The target was the stress-response A/B barrel domain-containing protein.

Target sequence: MIRHTVLFKFKPDFPAADRAAWIQGLNRMEGNIPGLLSLTHGPDVLRQDRSFDYAIVADFNAVEDIDVYNFHPLHEPLKKYSFPNSEQIVAVDFTL

Starting binder sequence: SEALIRILTEDIEAMIPFAKRLIAKLRESSKKDKEERLREIEALYKKVLAGEMTAEEIEALRDRGVALFNEILDVYKEEMSQ

Structure prediction before any mutation:
């Protein structure tokens, strides 16, 4: 079982309507992508100098299921919101 | 809701070209059913773009598209294992 952890640091001008669409897309992936066992997401609550703004934590059956997730049409539209509106995106994928 | 309708519509839009590429990789015996069902989704997607569908209809179409895509993916994985 693999835990996929992604942290986002947003640009200050990320439009609220686009962020809302992005969040709705995140809410609708769980249960709809083969090999995706769970997906949790939310904003940072500590707001420290080292803090990012938002996290996605997704658990997969196996590492190859992450490729299915990355290609999946439910995930593909989300990139147009997050990639141009993020200052930085970092990730780690680790075995549970 | 406006955010939800937007992402549901974009889910359908993203699925169509990817589904076509994946169908092209299937055995010929597996293609016809998937191609026909995808054409039905494409026709309804044009109605979405024309403003001819309700939010409930758009959500149902998106759910049909996801189910079809996951079926295509399942068939693809089965065929690759043989």
């Amino acid at each position: 079982m693999i835990r996929h952890t992604v942290l986002f640091k947003f640009k200050p001008d990320f439009p609220a309507a686009d962020r809302a669409a992005w969040i709705q897309g995140l809410n609708r992936m769980e249960g709809n992508i083969p090999g995706l066992l769970s997906l949790t997401h939310g904003p940072d609550v500590l707001r420290q100098d080292r803090s990012f703004d938002y996290a996605i934590v997704a658990d997969f059956n196996a590492v190859e299921d992450i490729d299915v997730y990355n290609f999946h049409p439910l995930h593909e539209p989300l990139k147009k919101y997050s990639f141009p509106n993020s200052e930085q995106i970092v990730a780690v994928d680790f075995t549970l | 809701s406006e955010a939800l309708i937007r992402i549901l519509t974009e889910d359908i839009e993203a699925m169509i070209p990817f589904a076509k590429r994946l169908i092209a990789k299937l055995r010929e015996s597996s293609k016809k059913d998937k191609e026909e069902r995808l054409r039905e989704i494409e026709a309804l997607y044009k109605k979405v773009l024309a403003g001819e569908m309700t939010a409930e209809e758009i959500e149902a179409l998106r759910d049909r598209g996801v189910a079809l895509f996951n079926e295509i993916l399942d068939v693809y994985k089965e065929e690759m294992s043989q």

All structures and binding outcomes described here were computed, and none was tested by experiment.

The first mutant, I7V, ranked about level with the starting design, which remained the template, the best design so far and the basis for further substitutions. In binder helix 1, Ile7 had rested against target Gln24, Gly25 and Leu78. The shorter valine kept Gln24 and met target Ala21, apparently an even trade.

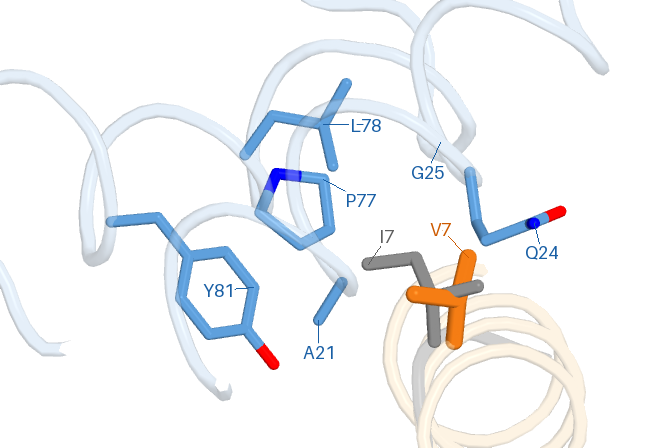
I7V is shown with target Ala21, Gln24, Gly25 and Leu78, with the old side chain gray, the new one orange and target residues blue. In every panel, a dashed line is a polar contact in that particular model; a bond that most other predictions lack is treated as absent in the text.

Together, D11Q and D74A were predicted to strengthen binding greatly, and this mutant became the template. In helix 1, Asp11 had touched only target Leu74, whereas glutamine also reached Pro73 and Pro77 and hydrogen-bonded to the Leu74 backbone. Binder position 74, in helix 3, made no lasting contact in either form. The longer, neutral amide was therefore the likelier cause, although neither substitution was tested alone.

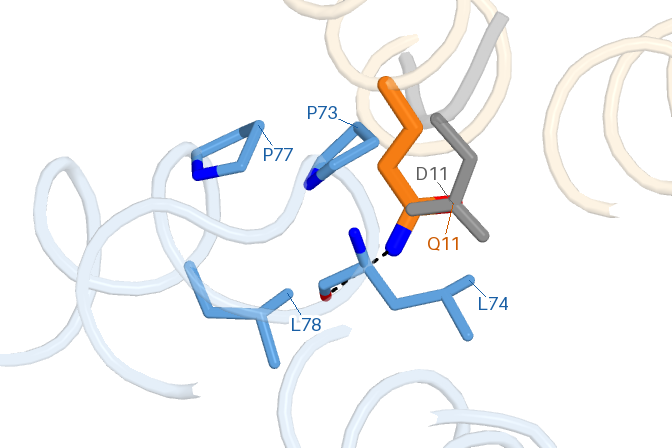
D11Q is shown beside target Pro73, Leu74, Pro77 and Leu78.

The helix 3 pair R62K and F69L ranked worse than the template. Lysine kept the contact of Arg62 with target Leu74 but left target Arg28, which also lost its salt bridge to binder Asp63. Leucine retained target His72 and Pro73 without reaching Phe71 as the phenyl ring had. Either change could have been responsible.

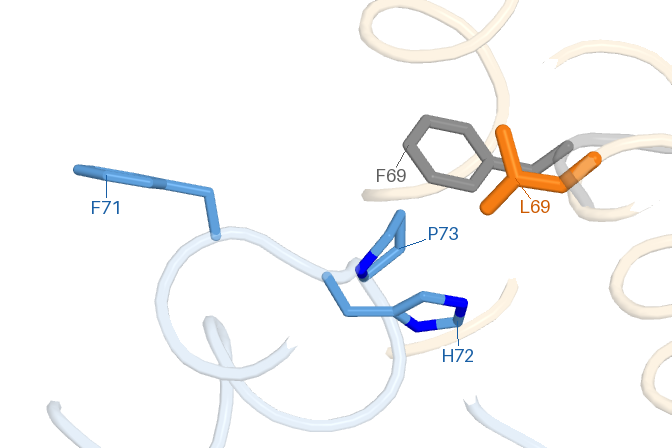
F69L is shown with target Phe71, His72 and Pro73.

Combining F69I with L73A, also in helix 3, was computed to be unfavorable. Phe69 had lain against target Phe71, His72 and Pro73, but isoleucine only grazed the latter two, and alanine gave up the light contact of Leu73 with target Pro34 and Val68. The smaller side chains probably covered this surface less well, though their separate effects were unresolved.

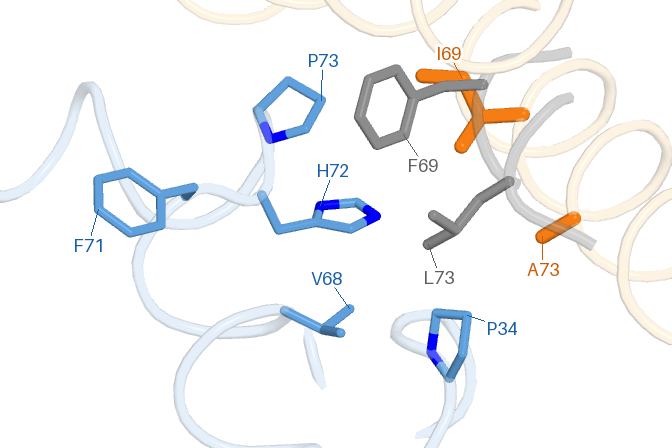
F69I and L73A appear with target Pro34, Val68, Phe71, His72 and Pro73.

A mutant carrying E10H and K77F left the ranking essentially unchanged and was not retained. In helix 1, histidine preserved the packing and hydrogen bond of Glu10 with target Tyr81 and added target Lys80. In helix 3, phenylalanine settled on target Val68, where Lys77 had only brushed Asp65 and Val68. The added packing brought no net gain.

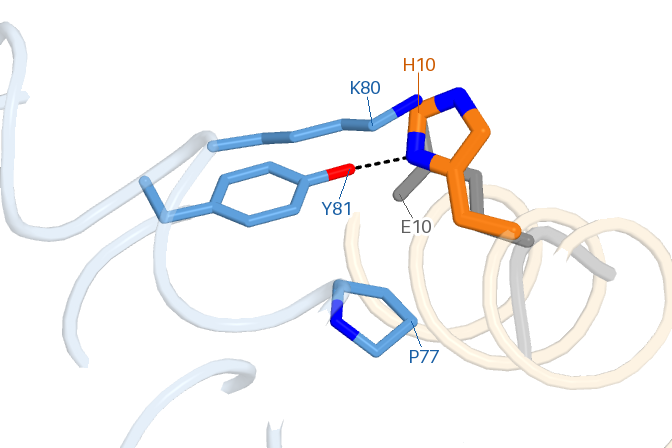
E10H is drawn with target Pro77, Lys80 and Tyr81.

Q11M was predicted to weaken binding. Methionine touched target Gly25 and Leu74, but lost the contacts of glutamine with Pro73 and Pro77 and its hydrogen bond to the Leu74 backbone. Because methionine has similar reach but no side-chain donor, the result suggested that the amide itself mattered.

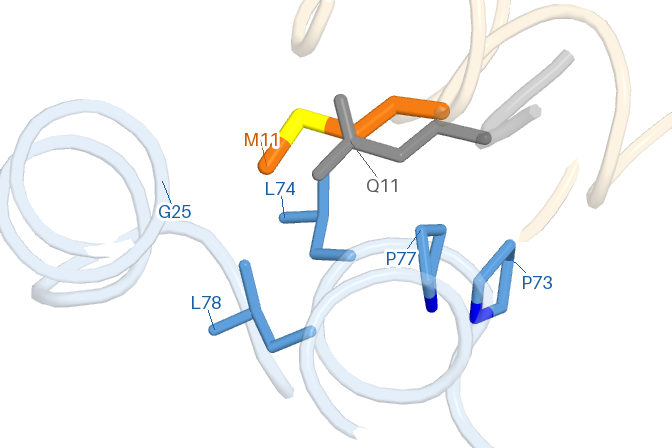
Q11M appears among target Gly25, Pro73, Leu74 and Pro77.

At the same position, Q11R ranked far worse. The binder could not be placed reliably, so no new contacts could be compared with those of glutamine. Arginine can donate hydrogen bonds, but its length and charge may have been hard to accommodate beside target Leu74.

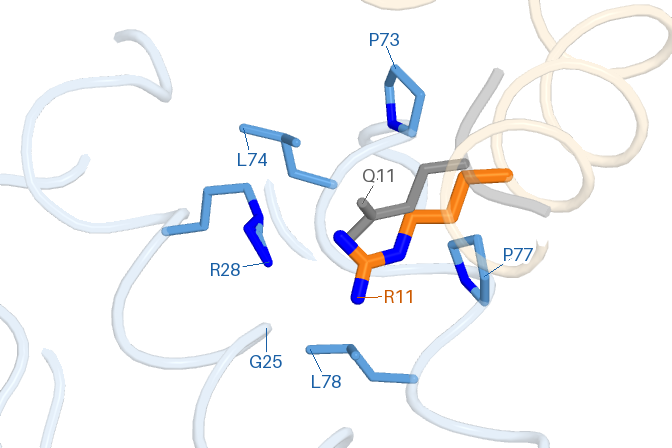
Q11R is shown with target Arg28, Pro73, Leu74 and Pro77.

The helix 3 substitution N70Q was computed to be strongly unfavorable. Asn70 had linked two target loops, hydrogen-bonding to the Asn32 backbone and to His72 while resting on Pro34. In this model glutamine kept only the Asn32 bond, and binder Phe69 lost target Phe71. Since both side chains end in an amide, the site appeared sensitive to added length.

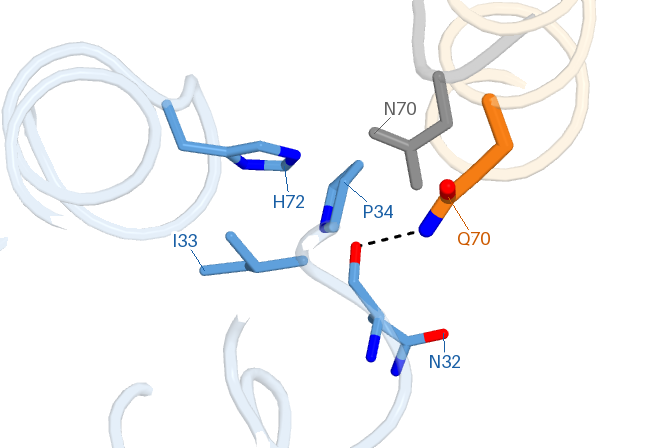
N70Q is drawn beside target Asn32, Pro34 and His72.

P17E ranked better and was carried into the template. Neither proline nor glutamate at this helix 1 position made steady contact with the target. Nearby, however, binder Ala14 gained target Pro73 and binder Phe18 gained target Pro73 and Glu76, while binder Phe69 lost target Phe71. Proline lacks the backbone NH needed for helical hydrogen bonding, so its removal may have let the helix seat more evenly.

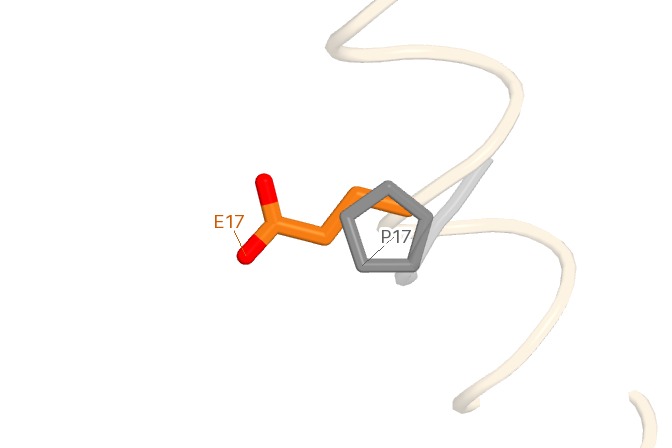
P17E is shown with no target residue close enough to be drawn.

On the new template, I7V was computed to be roughly neutral and was not adopted. Valine kept the contacts of Ile7 with target Ala21 and Tyr81 but fell short of Leu78, which suggested that reaching this leucine was dispensable.

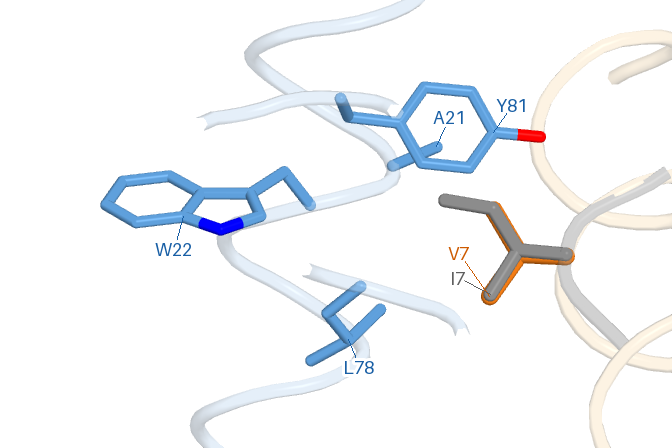
I7V appears with target Ala21, Trp22, Leu78 and Tyr81.

Weaker binding was predicted for F69T. Phenylalanine had covered target His72 and Pro73, whereas threonine met only Pro73, and binder Phe18 lost target Glu76. A small polar residue was probably a poor replacement for a broad ring against this loop, a reading consistent with the earlier double mutants containing leucine or isoleucine here.

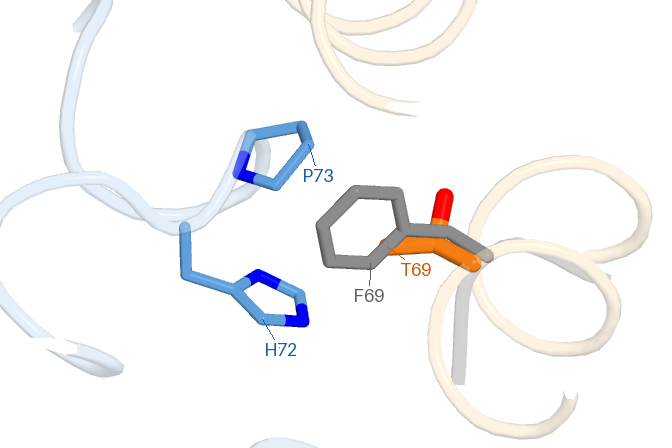
F69T is shown next to target His72 and Pro73.

The mutant combining E10M and N70Y ranked far worse. Methionine lay against target Pro77, Lys80 and Tyr81 but lacked the hydrogen bond of Glu10 to Tyr81. Tyrosine retained the interactions of Asn70 with target Asn32, Pro34 and His72, while binder Gln11 and Phe18 lost target Pro77 and Phe71, respectively. The missing hydrogen bond or the bulk of tyrosine could have contributed, but the two were not separated.

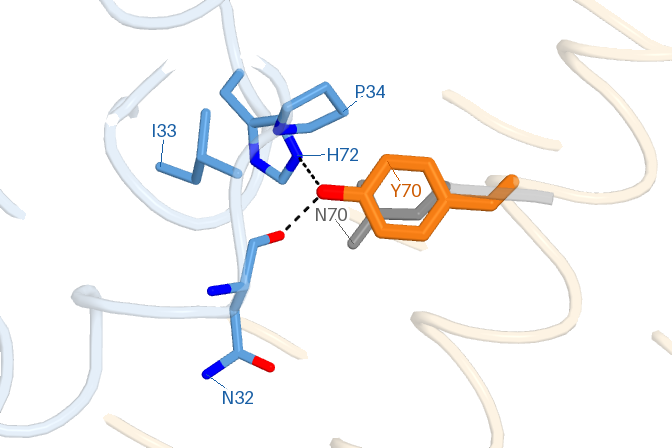
N70Y is drawn with target Asn32, Ile33, Pro34 and His72.

E10Q with Q11D was predicted to weaken binding sharply. Gln10 kept the hydrogen bond to target Tyr81 and added one to Lys80. Asp11 still touched target Leu74 but lost the backbone hydrogen bond and Pro77, and binder Ile7 and Ala14 also shed contacts. The return to a short, charged residue at position 11 seemed the likelier cause, given the other results there, although it was not isolated.

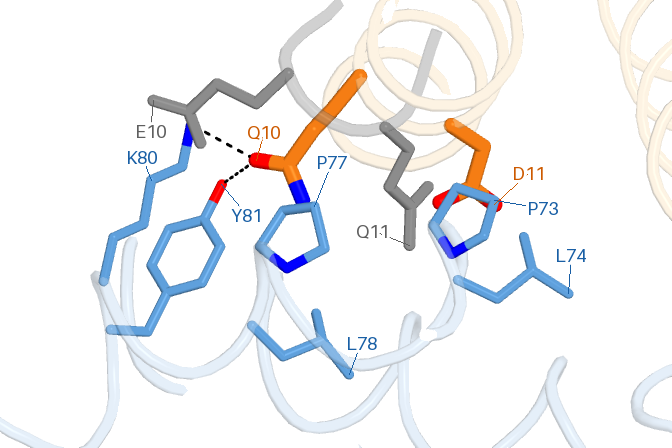
E10Q and Q11D appear with target Leu74, Pro77, Lys80 and Tyr81.

A14F, in helix 1, made no appreciable difference to the ranking, and the template stood. The ring added target Phe71 and Glu76 to the Pro73 and Pro77 contacts of alanine, but binder Phe18 lost target Pro73 and Glu76. The new ring seemed largely to take over surface that its neighbor had already covered.

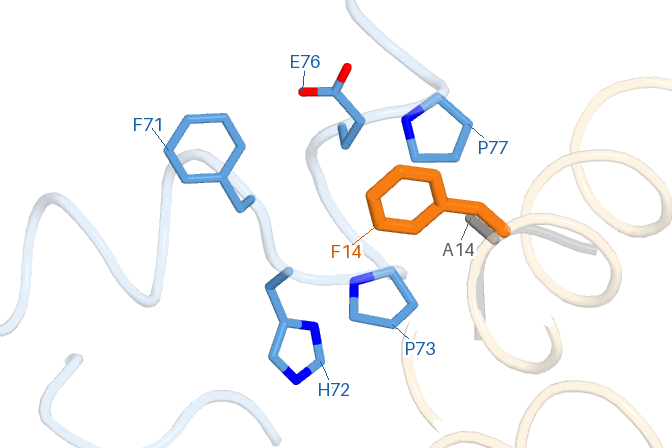
A14F is shown among target Phe71, Pro73, Glu76 and Pro77.

When N70Q was made on the template containing Glu17, it again ranked far worse. This time glutamine retained the hydrogen bonds of asparagine to target Asn32 and His72, as well as the packing on Pro34. The contacts thus did not explain the result, and the losses seen in the earlier N70Q model were unlikely to be the whole account.

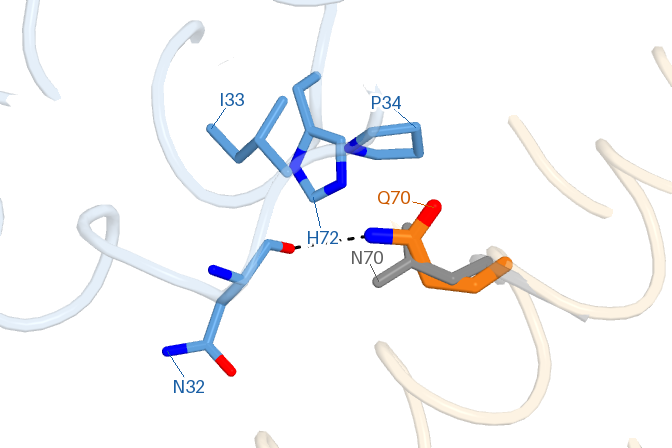
N70Q appears with target Asn32, Ile33, Pro34 and His72.

The pair M15W and L73K was computed to be highly unfavorable. In the template, Met15 in helix 1 rested on target Pro73, and Leu73 in helix 3 on target Pro34. The mutant gave no dependable bound arrangement. A bulky indole or a new charge could each have disturbed these nonpolar contacts, but neither could be singled out.

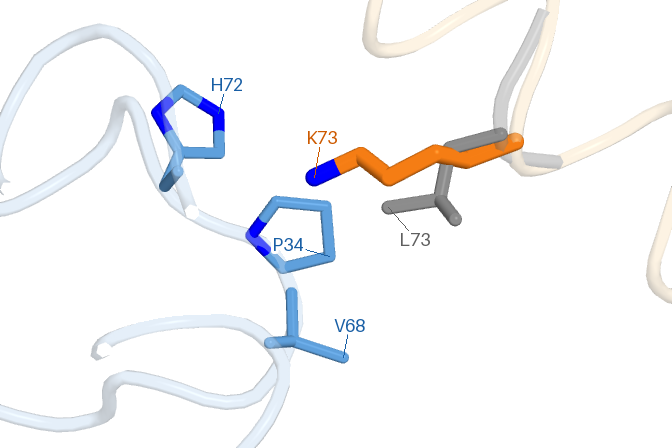
L73K is shown near target Pro34, Val68 and His72, with the mutant laid onto the pose of the template.

N70W was predicted to weaken binding markedly. Tryptophan lay against target Asn32, Ile33 and Pro34 but formed neither of the hydrogen bonds that asparagine had made to Asn32 and His72. Every mutant with a larger residue here ranked far worse, whether or not those bonds survived, which suggested a site fitted to the compact geometry of asparagine.

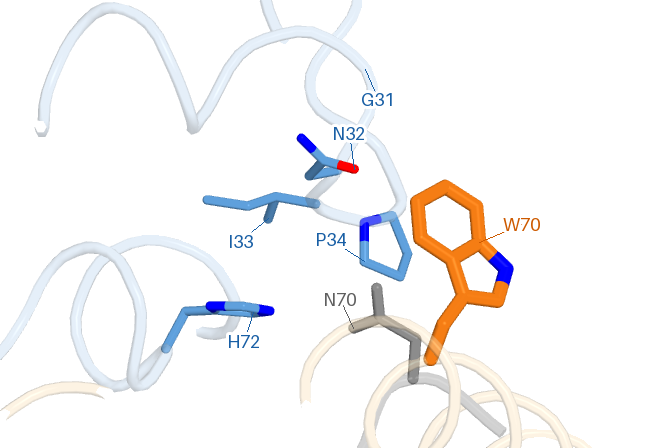
N70W is drawn beside target Asn32, Ile33, Pro34 and His72.

The best design overall carried D11Q, P17E and D74A. It ranked far better than the starting design, and its interface was predicted with confidence.

Final binder sequence: SEALIRILTEQIEAMIEFAKRLIAKLRESSKKDKEERLREIEALYKKVLAGEMTAEEIEALRDRGVALFNEILAVYKEEMSQ

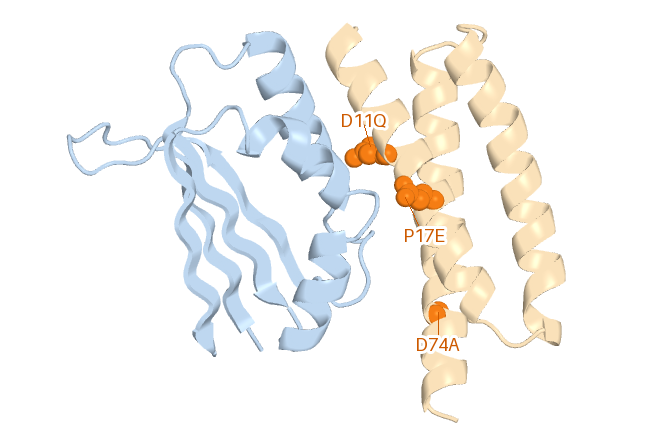
The whole final complex is shown with the target pale blue, the binder pale orange and the side chains that differ from the start as orange spheres.

Taken together, the predictions favored a binder whose helices 1 and 3 met the target stretch from Phe71 to Tyr81 and the loop bearing Asn32 and Pro34. The clearest preferences were for amides of particular lengths: binder Gln11, bonded to the backbone of target Leu74, and binder Asn70, bridging target Asn32 and His72. They also favored an aromatic ring at binder position 69, against target His72 and Pro73, and glutamate over proline at position 17. Nonpolar Met15 and Leu73, Arg62, and a hydrogen-bonding residue at position 10 facing target Tyr81 were reasonable binder features to keep, although the evidence came only from double mutants. Binder position 7 tolerated valine and position 14 phenylalanine, without benefit. The changes to avoid, as predicted, were methionine, arginine and probably aspartate at position 11, a smaller side chain at position 69, and a side chain larger than asparagine at position 70.